# A nanobody against a UPF0033 domain-containing protein

The target was a UPF0033 domain-containing protein from Cycloclasticus: MKYDITLDAKGLNCPLPLLRLKQQLQKSSPGDIIKMLATDPASHLDVGVFIDKSNHQMLRHERDDDIQCFYIKVAD

The starting nanobody, numbered sequentially along its chain, was: EVQLVESGGGLVQPGRSLTLSCAASGFSVDDNKMGWYRQAPGKQRELVAAILGGRTAYADSVKGRFTISRDNAKNSIYLQMNSLRPEDTALYYCAAFLLDSLTMYWGQGTQVTVSS

Every structure and every effect on binding described here was computed, and none was measured.

## CDR2 and CDR1

Trial 1 made the change A57L in the binder's CDR2, where a small alanine rested against A42 of the target. Computed binding went down sharply, and the starting design remained the incumbent, our best so far. The leucine still lay against A42 but found no new partner. Elsewhere, the binder's K63 moved away from the like-charged R63 of the target, which should hardly have hurt. The contacts did not explain the loss, though we might suspect there was too little room for leucine.

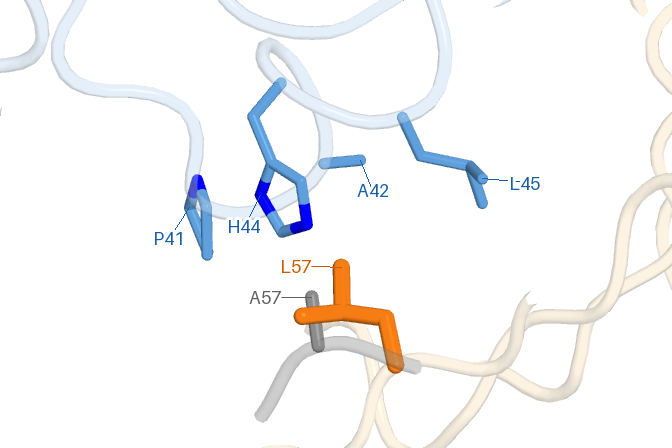
A57L is shown with the old side chain in gray, the new one in orange, and target residues P41, A42, H44 and L45 in blue. Each close-up shows one of several predicted models, with close polar atoms joined by dashes; the description keeps to bonds found in a majority of the models.

Trial 2 took us to CDR1 with S28T, at a serine that had no lasting contact with the target. The change was predicted to be tolerated, with no real gain, and was not kept. The threonine made no lasting contact either, so its extra methyl group probably had nothing to act on.

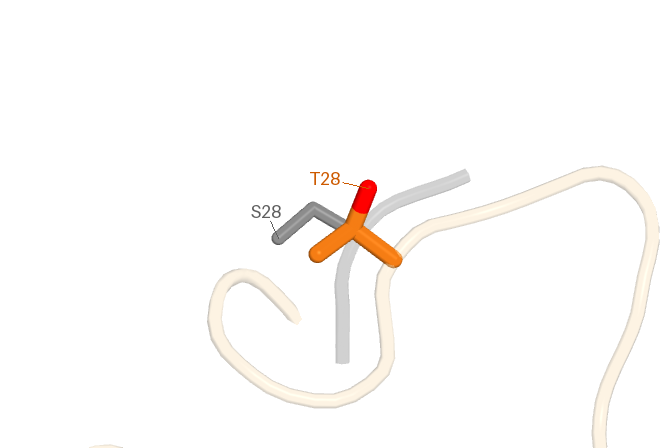
S28T is shown with no target residue near enough to draw.

Trial 3 paired two changes in CDR2, A50T/R55L. The alanine only grazed the target's A42 and L45, while the arginine lay against L45. This design came out far behind in the prediction. It could not be placed reliably on the target, so there were no new contacts to inspect. A branched threonine may have crowded the interface, or leucine may have been a poor substitute for a long side chain with a polar tip.

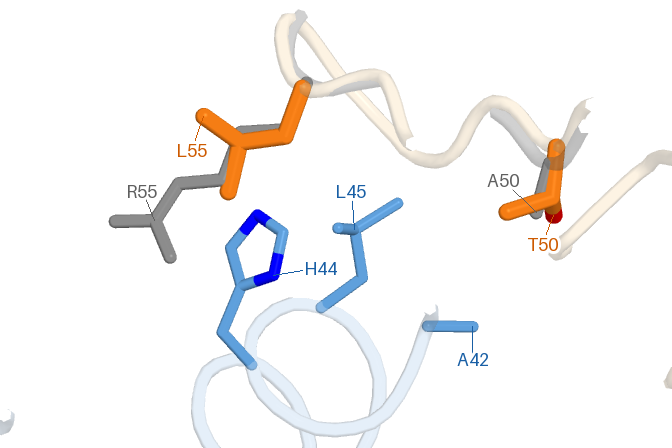
A50T/R55L is shown with target residues A42, H44 and L45.

In trial 4, I51V shortened a CDR2 isoleucine that just brushed the target's L45. The modelled interaction stayed about as strong, and the incumbent stood. Valine brushed L45 in the same way, which suggested that the missing carbon had contributed little.

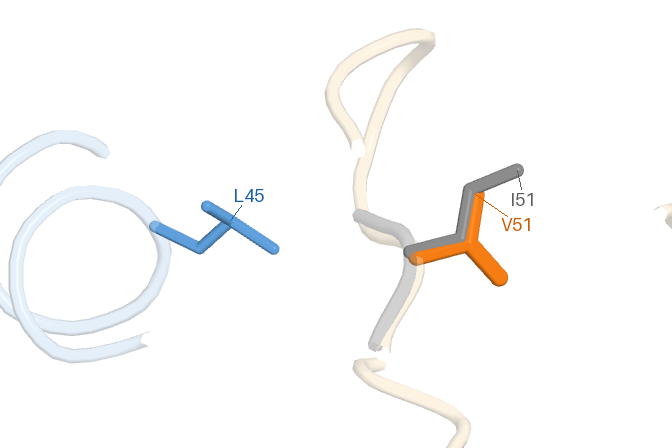
I51V is shown beside the target's L45.

## Around the target's C14, P15 and D46

Trial 5 was K33V/M104V. In CDR1, K33 leaned on the target's D46 and formed a salt bridge with it, and in CDR3, M104 covered the target's C14 and P15. The pair was predicted to be severely damaging, and no dependable bound arrangement emerged. Valine has no charge to offer an aspartate, so losing the salt bridge was a plausible cause, but the shorter reach at position 104 could also have mattered.

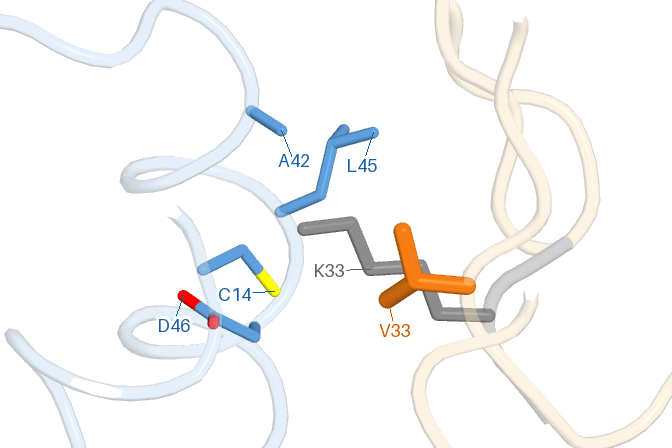
K33V is shown with target residues C14, A42, L45 and D46.

Trial 6 made two changes in CDR3, F97R/L99F. F97 lay across the target's C14, P15, L18 and D46, and L99 sat against its V49. The design came out roughly level in the prediction and was set aside. R97 gave up the ring's packing for a salt bridge to D46, while F99 reached both V49 and the target's K53. The binder's T56 also gained a backbone hydrogen bond to target H44, and its L102 met target P15. These gains and losses may simply have cancelled.

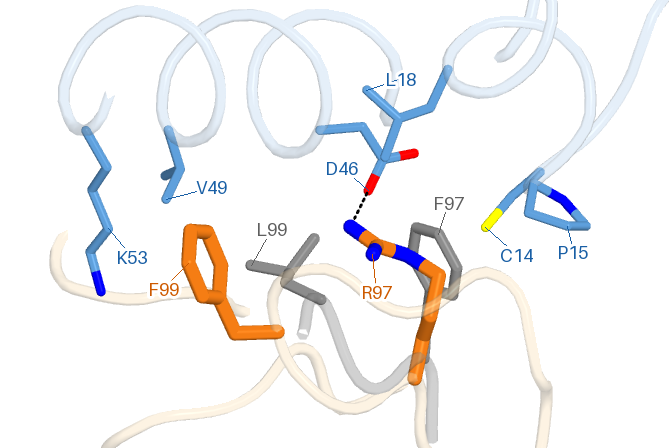
F97R/L99F is shown with target residues C14, P15, L18, D46, V49 and K53.

Trial 7, R55W/F97Y, put a bulky ring where arginine had met the target's L45, and added a hydroxyl to the phenylalanine lying over its C14, P15, L18 and D46. The modelled interaction got much weaker, and the binder's position on the target became uncertain. Either larger group might have been hard to accommodate, but we could not tell which.

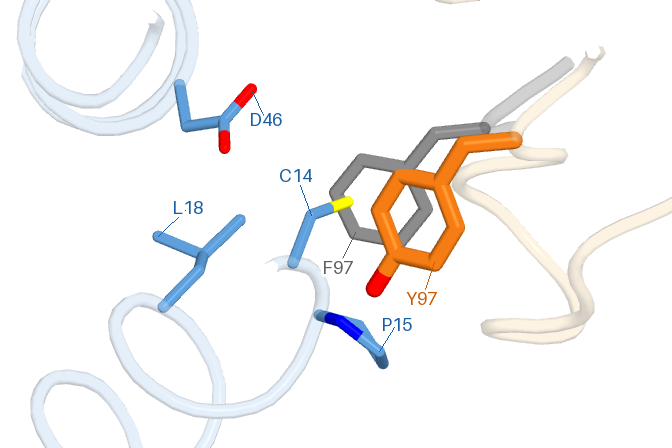
F97Y is shown with target residues C14, P15, L18 and D46.

Trial 8 was D30S/F97L, which replaced that same ring with leucine and altered a CDR1 aspartate with no stable hold on the target. Computed binding hardly moved, and neither change was carried forward. S30 stayed out of contact, and L97 kept only the packing against the target's C14. Apparently the ring's broad coverage was less essential than it looked, unless D30S compensated in some unseen way.

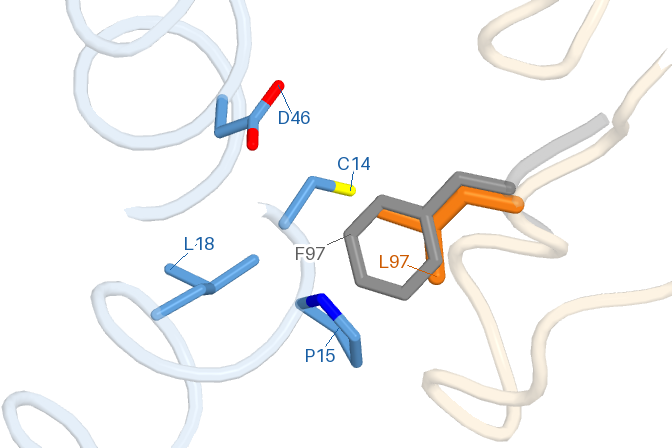
F97L is shown with target residues C14, P15, L18 and D46.

## Along the target's helices

Trial 9 combined A50R/L102V. A50 lightly touched the target's A42 and L45, and L102, in CDR3, rested on its L19 and K22. Together the changes were predicted to impair binding greatly, and they yielded no trustworthy model of the complex. Arginine may have been too large for the alanine's space, which would fit the earlier loss involving A50T. Both trials included another change, however, and here valine may also have fallen short of its partners.

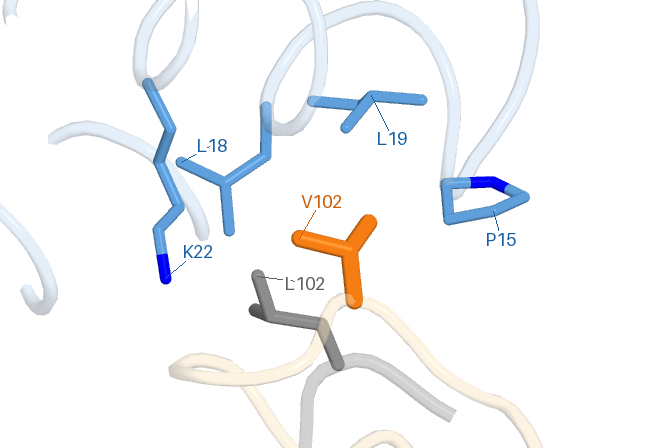
L102V is shown with target residues P15, L18, L19 and K22.

Trial 10 brought us back to CDR2 with L52Y/T56Q. L52 sat against the target's L45 and V49, while T56 skimmed its H44 and L45. The design came out behind in the prediction. Y52 kept the leucine's partners and Q56 made a backbone hydrogen bond to H44, but the binder's F97 lost its packing against target D46. Perhaps the binder had shifted to fit the larger side chains. Notice that a new hydrogen bond did not guarantee a better result.

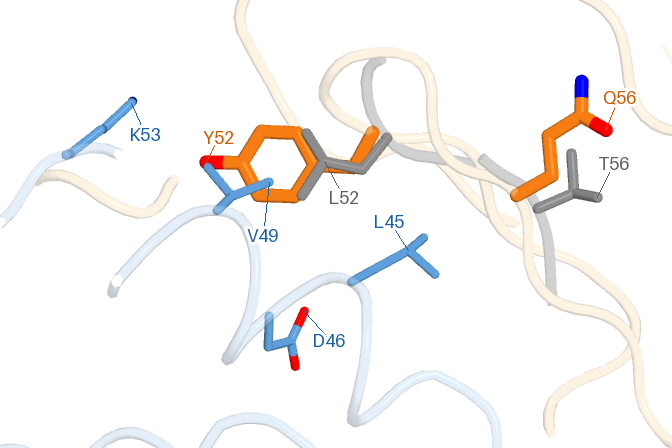
L52Y/T56Q is shown with target residues L45, D46, V49 and K53.

Trial 11 introduced G53R, at a CDR2 glycine with no persistent contact to the target. Computed binding went up, and this design became the incumbent. The new arginine sat near the target's K53, a pairing of like charges that would not explain a gain. Over in CDR3, however, the binder's D100 formed a salt bridge with that same lysine. The benefit may therefore have been indirect, coming from how the loops settled once the flexible glycine was gone.

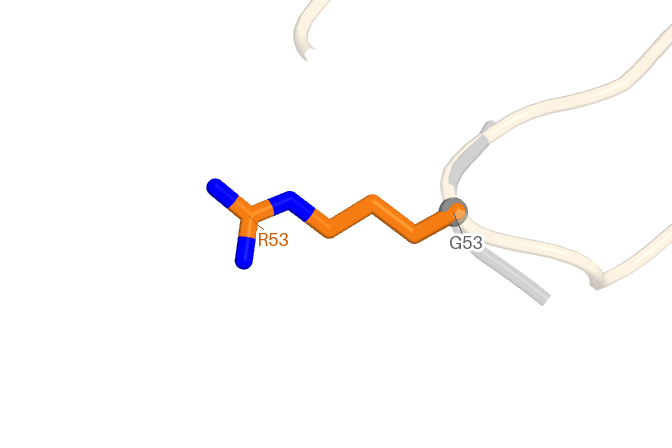
G53R is shown with no target residue close enough to appear.

Trial 12 added K33R/R55Q to that incumbent. K33 held the salt bridge to the target's D46, and R55 by now only grazed its H44 and L45. The pair was predicted to be advantageous, and both changes were carried forward. R33 preserved the packing and salt bridge with D46, and Q55 settled against L45, although the binder's A57 lost its contact with target A42. Arginine's broad charged head may have suited the aspartate, or glutamine may have fitted better beside L45. Neither could claim the credit alone.

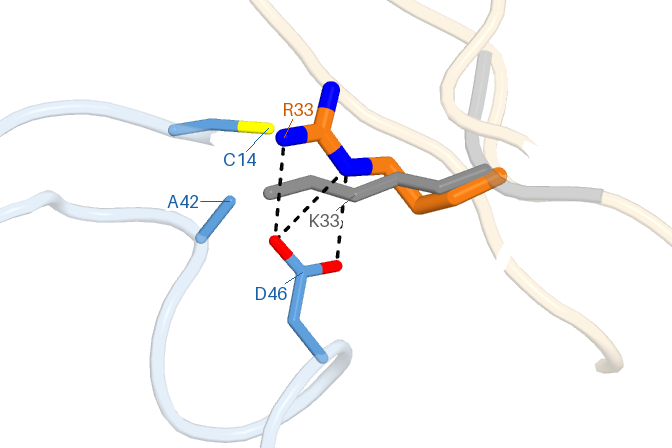
K33R is shown with target residues C14, A42 and D46.

Trial 13 turned to CDR3 with L98F/L102I. L98 had no regular partner on the target, whereas L102 now lay among the target's L18, L19, K22 and F50. The modelled interaction got stronger, giving us a new incumbent with both changes. F98 found no partner either, and I102 kept L18, L19 and K22 but let go of F50. The gains appeared elsewhere: the binder's L99 reached target L18 and D46, and its A57 reached target L45. One reading was that the pair reshaped CDR3 and seated the binder more snugly.

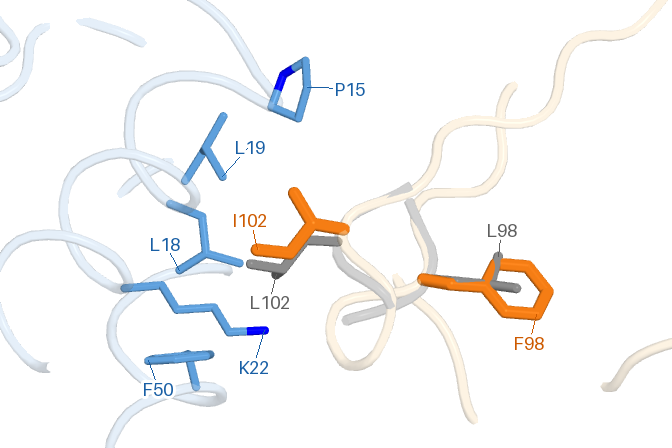
L98F/L102I is shown with target residues P15, L18, L19, K22 and F50.

## The target's D46 and its neighbours

Trial 14 made the single change R33A, trimming the CDR1 arginine that bridged to the target's D46. Computed binding fell steeply, and the incumbent kept its arginine. A33 had no stable contact with the target, and fresh packing of the binder's I102 and M104 against target P15 did not make up for that. Because this change came alone, it was good evidence that position 33 needed a long, positive side chain, in keeping with the earlier loss involving K33V.

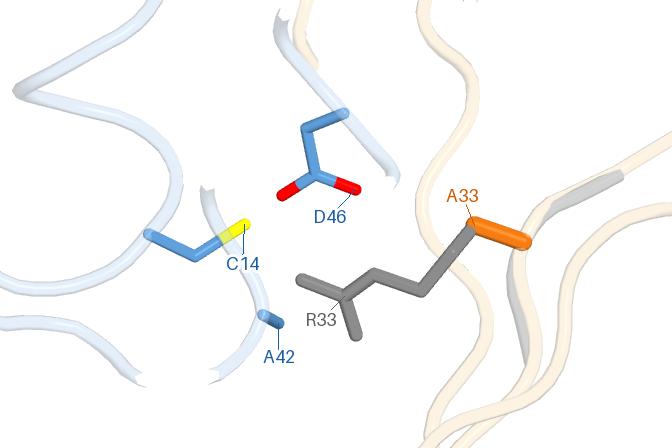
R33A is shown with target residues C14, A42 and D46.

Trial 15 tried T56Q by itself, at the threonine skimming the target's H44 and L45. It was predicted to leave binding about the same and was not adopted. The glutamine touched those residues just as lightly, this time without the backbone hydrogen bond. That pointed toward L52Y as the likelier problem in trial 10, although the surrounding design had changed since then.

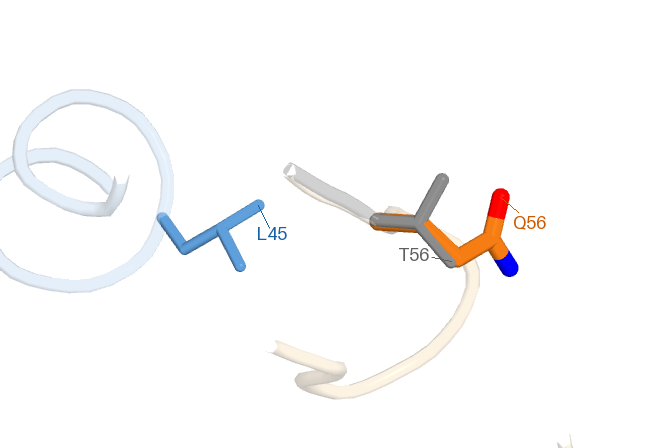
T56Q is shown beside the target's L45.

Trial 16 was I51G/F97H. I51 still just brushed the target's L45, and F97 still covered its C14, P15, L18 and D46. In the prediction, this design finished far behind the incumbent. G51 remained marginally in touch with L45, while H97 lost L18, kept the rest and added a hydrogen bond to D46. The binder's M104 gained target P15, but its A57 and L99 came away from target L45 and F50, respectively, and its R53 approached the like-charged target K53. Glycine may have loosened the support for CDR2 in a way valine had not, though histidine could have shared the blame.

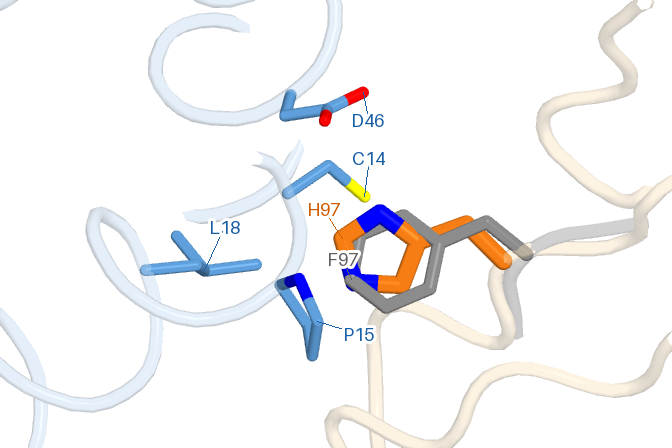
F97H is shown with target residues C14, P15, L18 and D46.

Trial 17 made the change R53W. In the incumbent, this arginine had come to rest on the target's V49 and formed a salt bridge with its D52. Tryptophan was predicted to impair binding, so the arginine stayed. The ring lay against the target's V49 and K53 but could not form the salt bridge. The binder's M104 gained target P15, and its A57 lost target L45. Extra nonpolar surface seemed a poor trade for the charge pairing here.

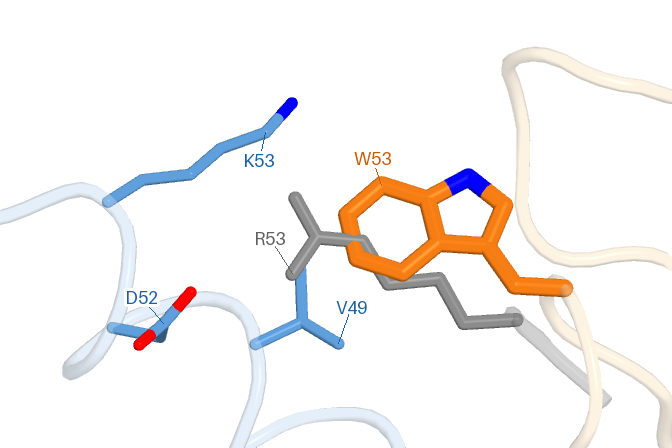
R53W is shown with target residues V49, D52 and K53.

## The interface as a whole

The best design overall came from trial 13. It carried K33R/G53R/R55Q/L98F/L102I, came out far ahead of the start in the prediction, and had a confidently modelled interface.

Its sequence was: EVQLVESGGGLVQPGRSLTLSCAASGFSVDDNRMGWYRQAPGKQRELVAAILRGQTAYADSVKGRFTISRDNAKNSIYLQMNSLRPEDTALYYCAAFFLDSITMYWGQGTQVTVSS

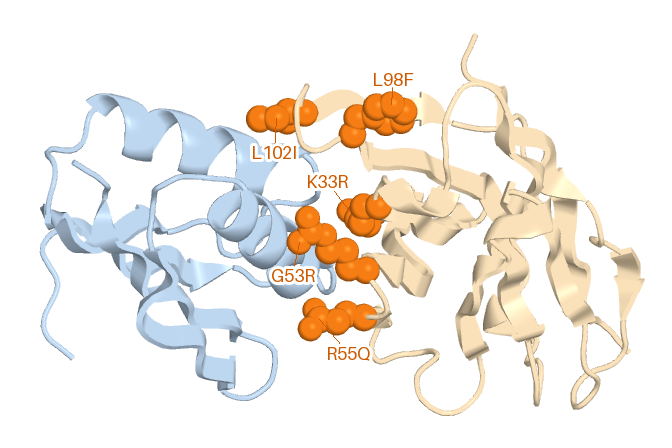
The final complex is shown with the target in pale blue, the binder in pale orange, and side chains that differ from the start as orange spheres.

So what did this target want from a binder? The predictions favored nonpolar packing along its helices, together with complementary charges. The clearest preference was for a long, positive side chain at binder position 33, facing target D46. Arginine at binder position 53, near target V49 and D52, outperformed both glycine and tryptophan, and the binder's acidic D100 answered the target's K53.

For packing, the favored design placed the binder's F97, L99, I102 and M104 over the target's C14, P15, L18, L19, K22, V49 and F50. Position 97 had some latitude, since designs with leucine or arginine there held level. The binder's L47 covered target P41 and A42, while its aliphatic L52, polar Q55 and small A57 gathered around target L45.

The predictions argued against stripping the long, charged side chain from binder position 33, putting leucine at 57, or putting tryptophan at 53. More tentatively, because those changes came in pairs, they also disfavored larger residues at 50, glycine at 51, tyrosine at 52 and strongly hydrophobic residues at 55.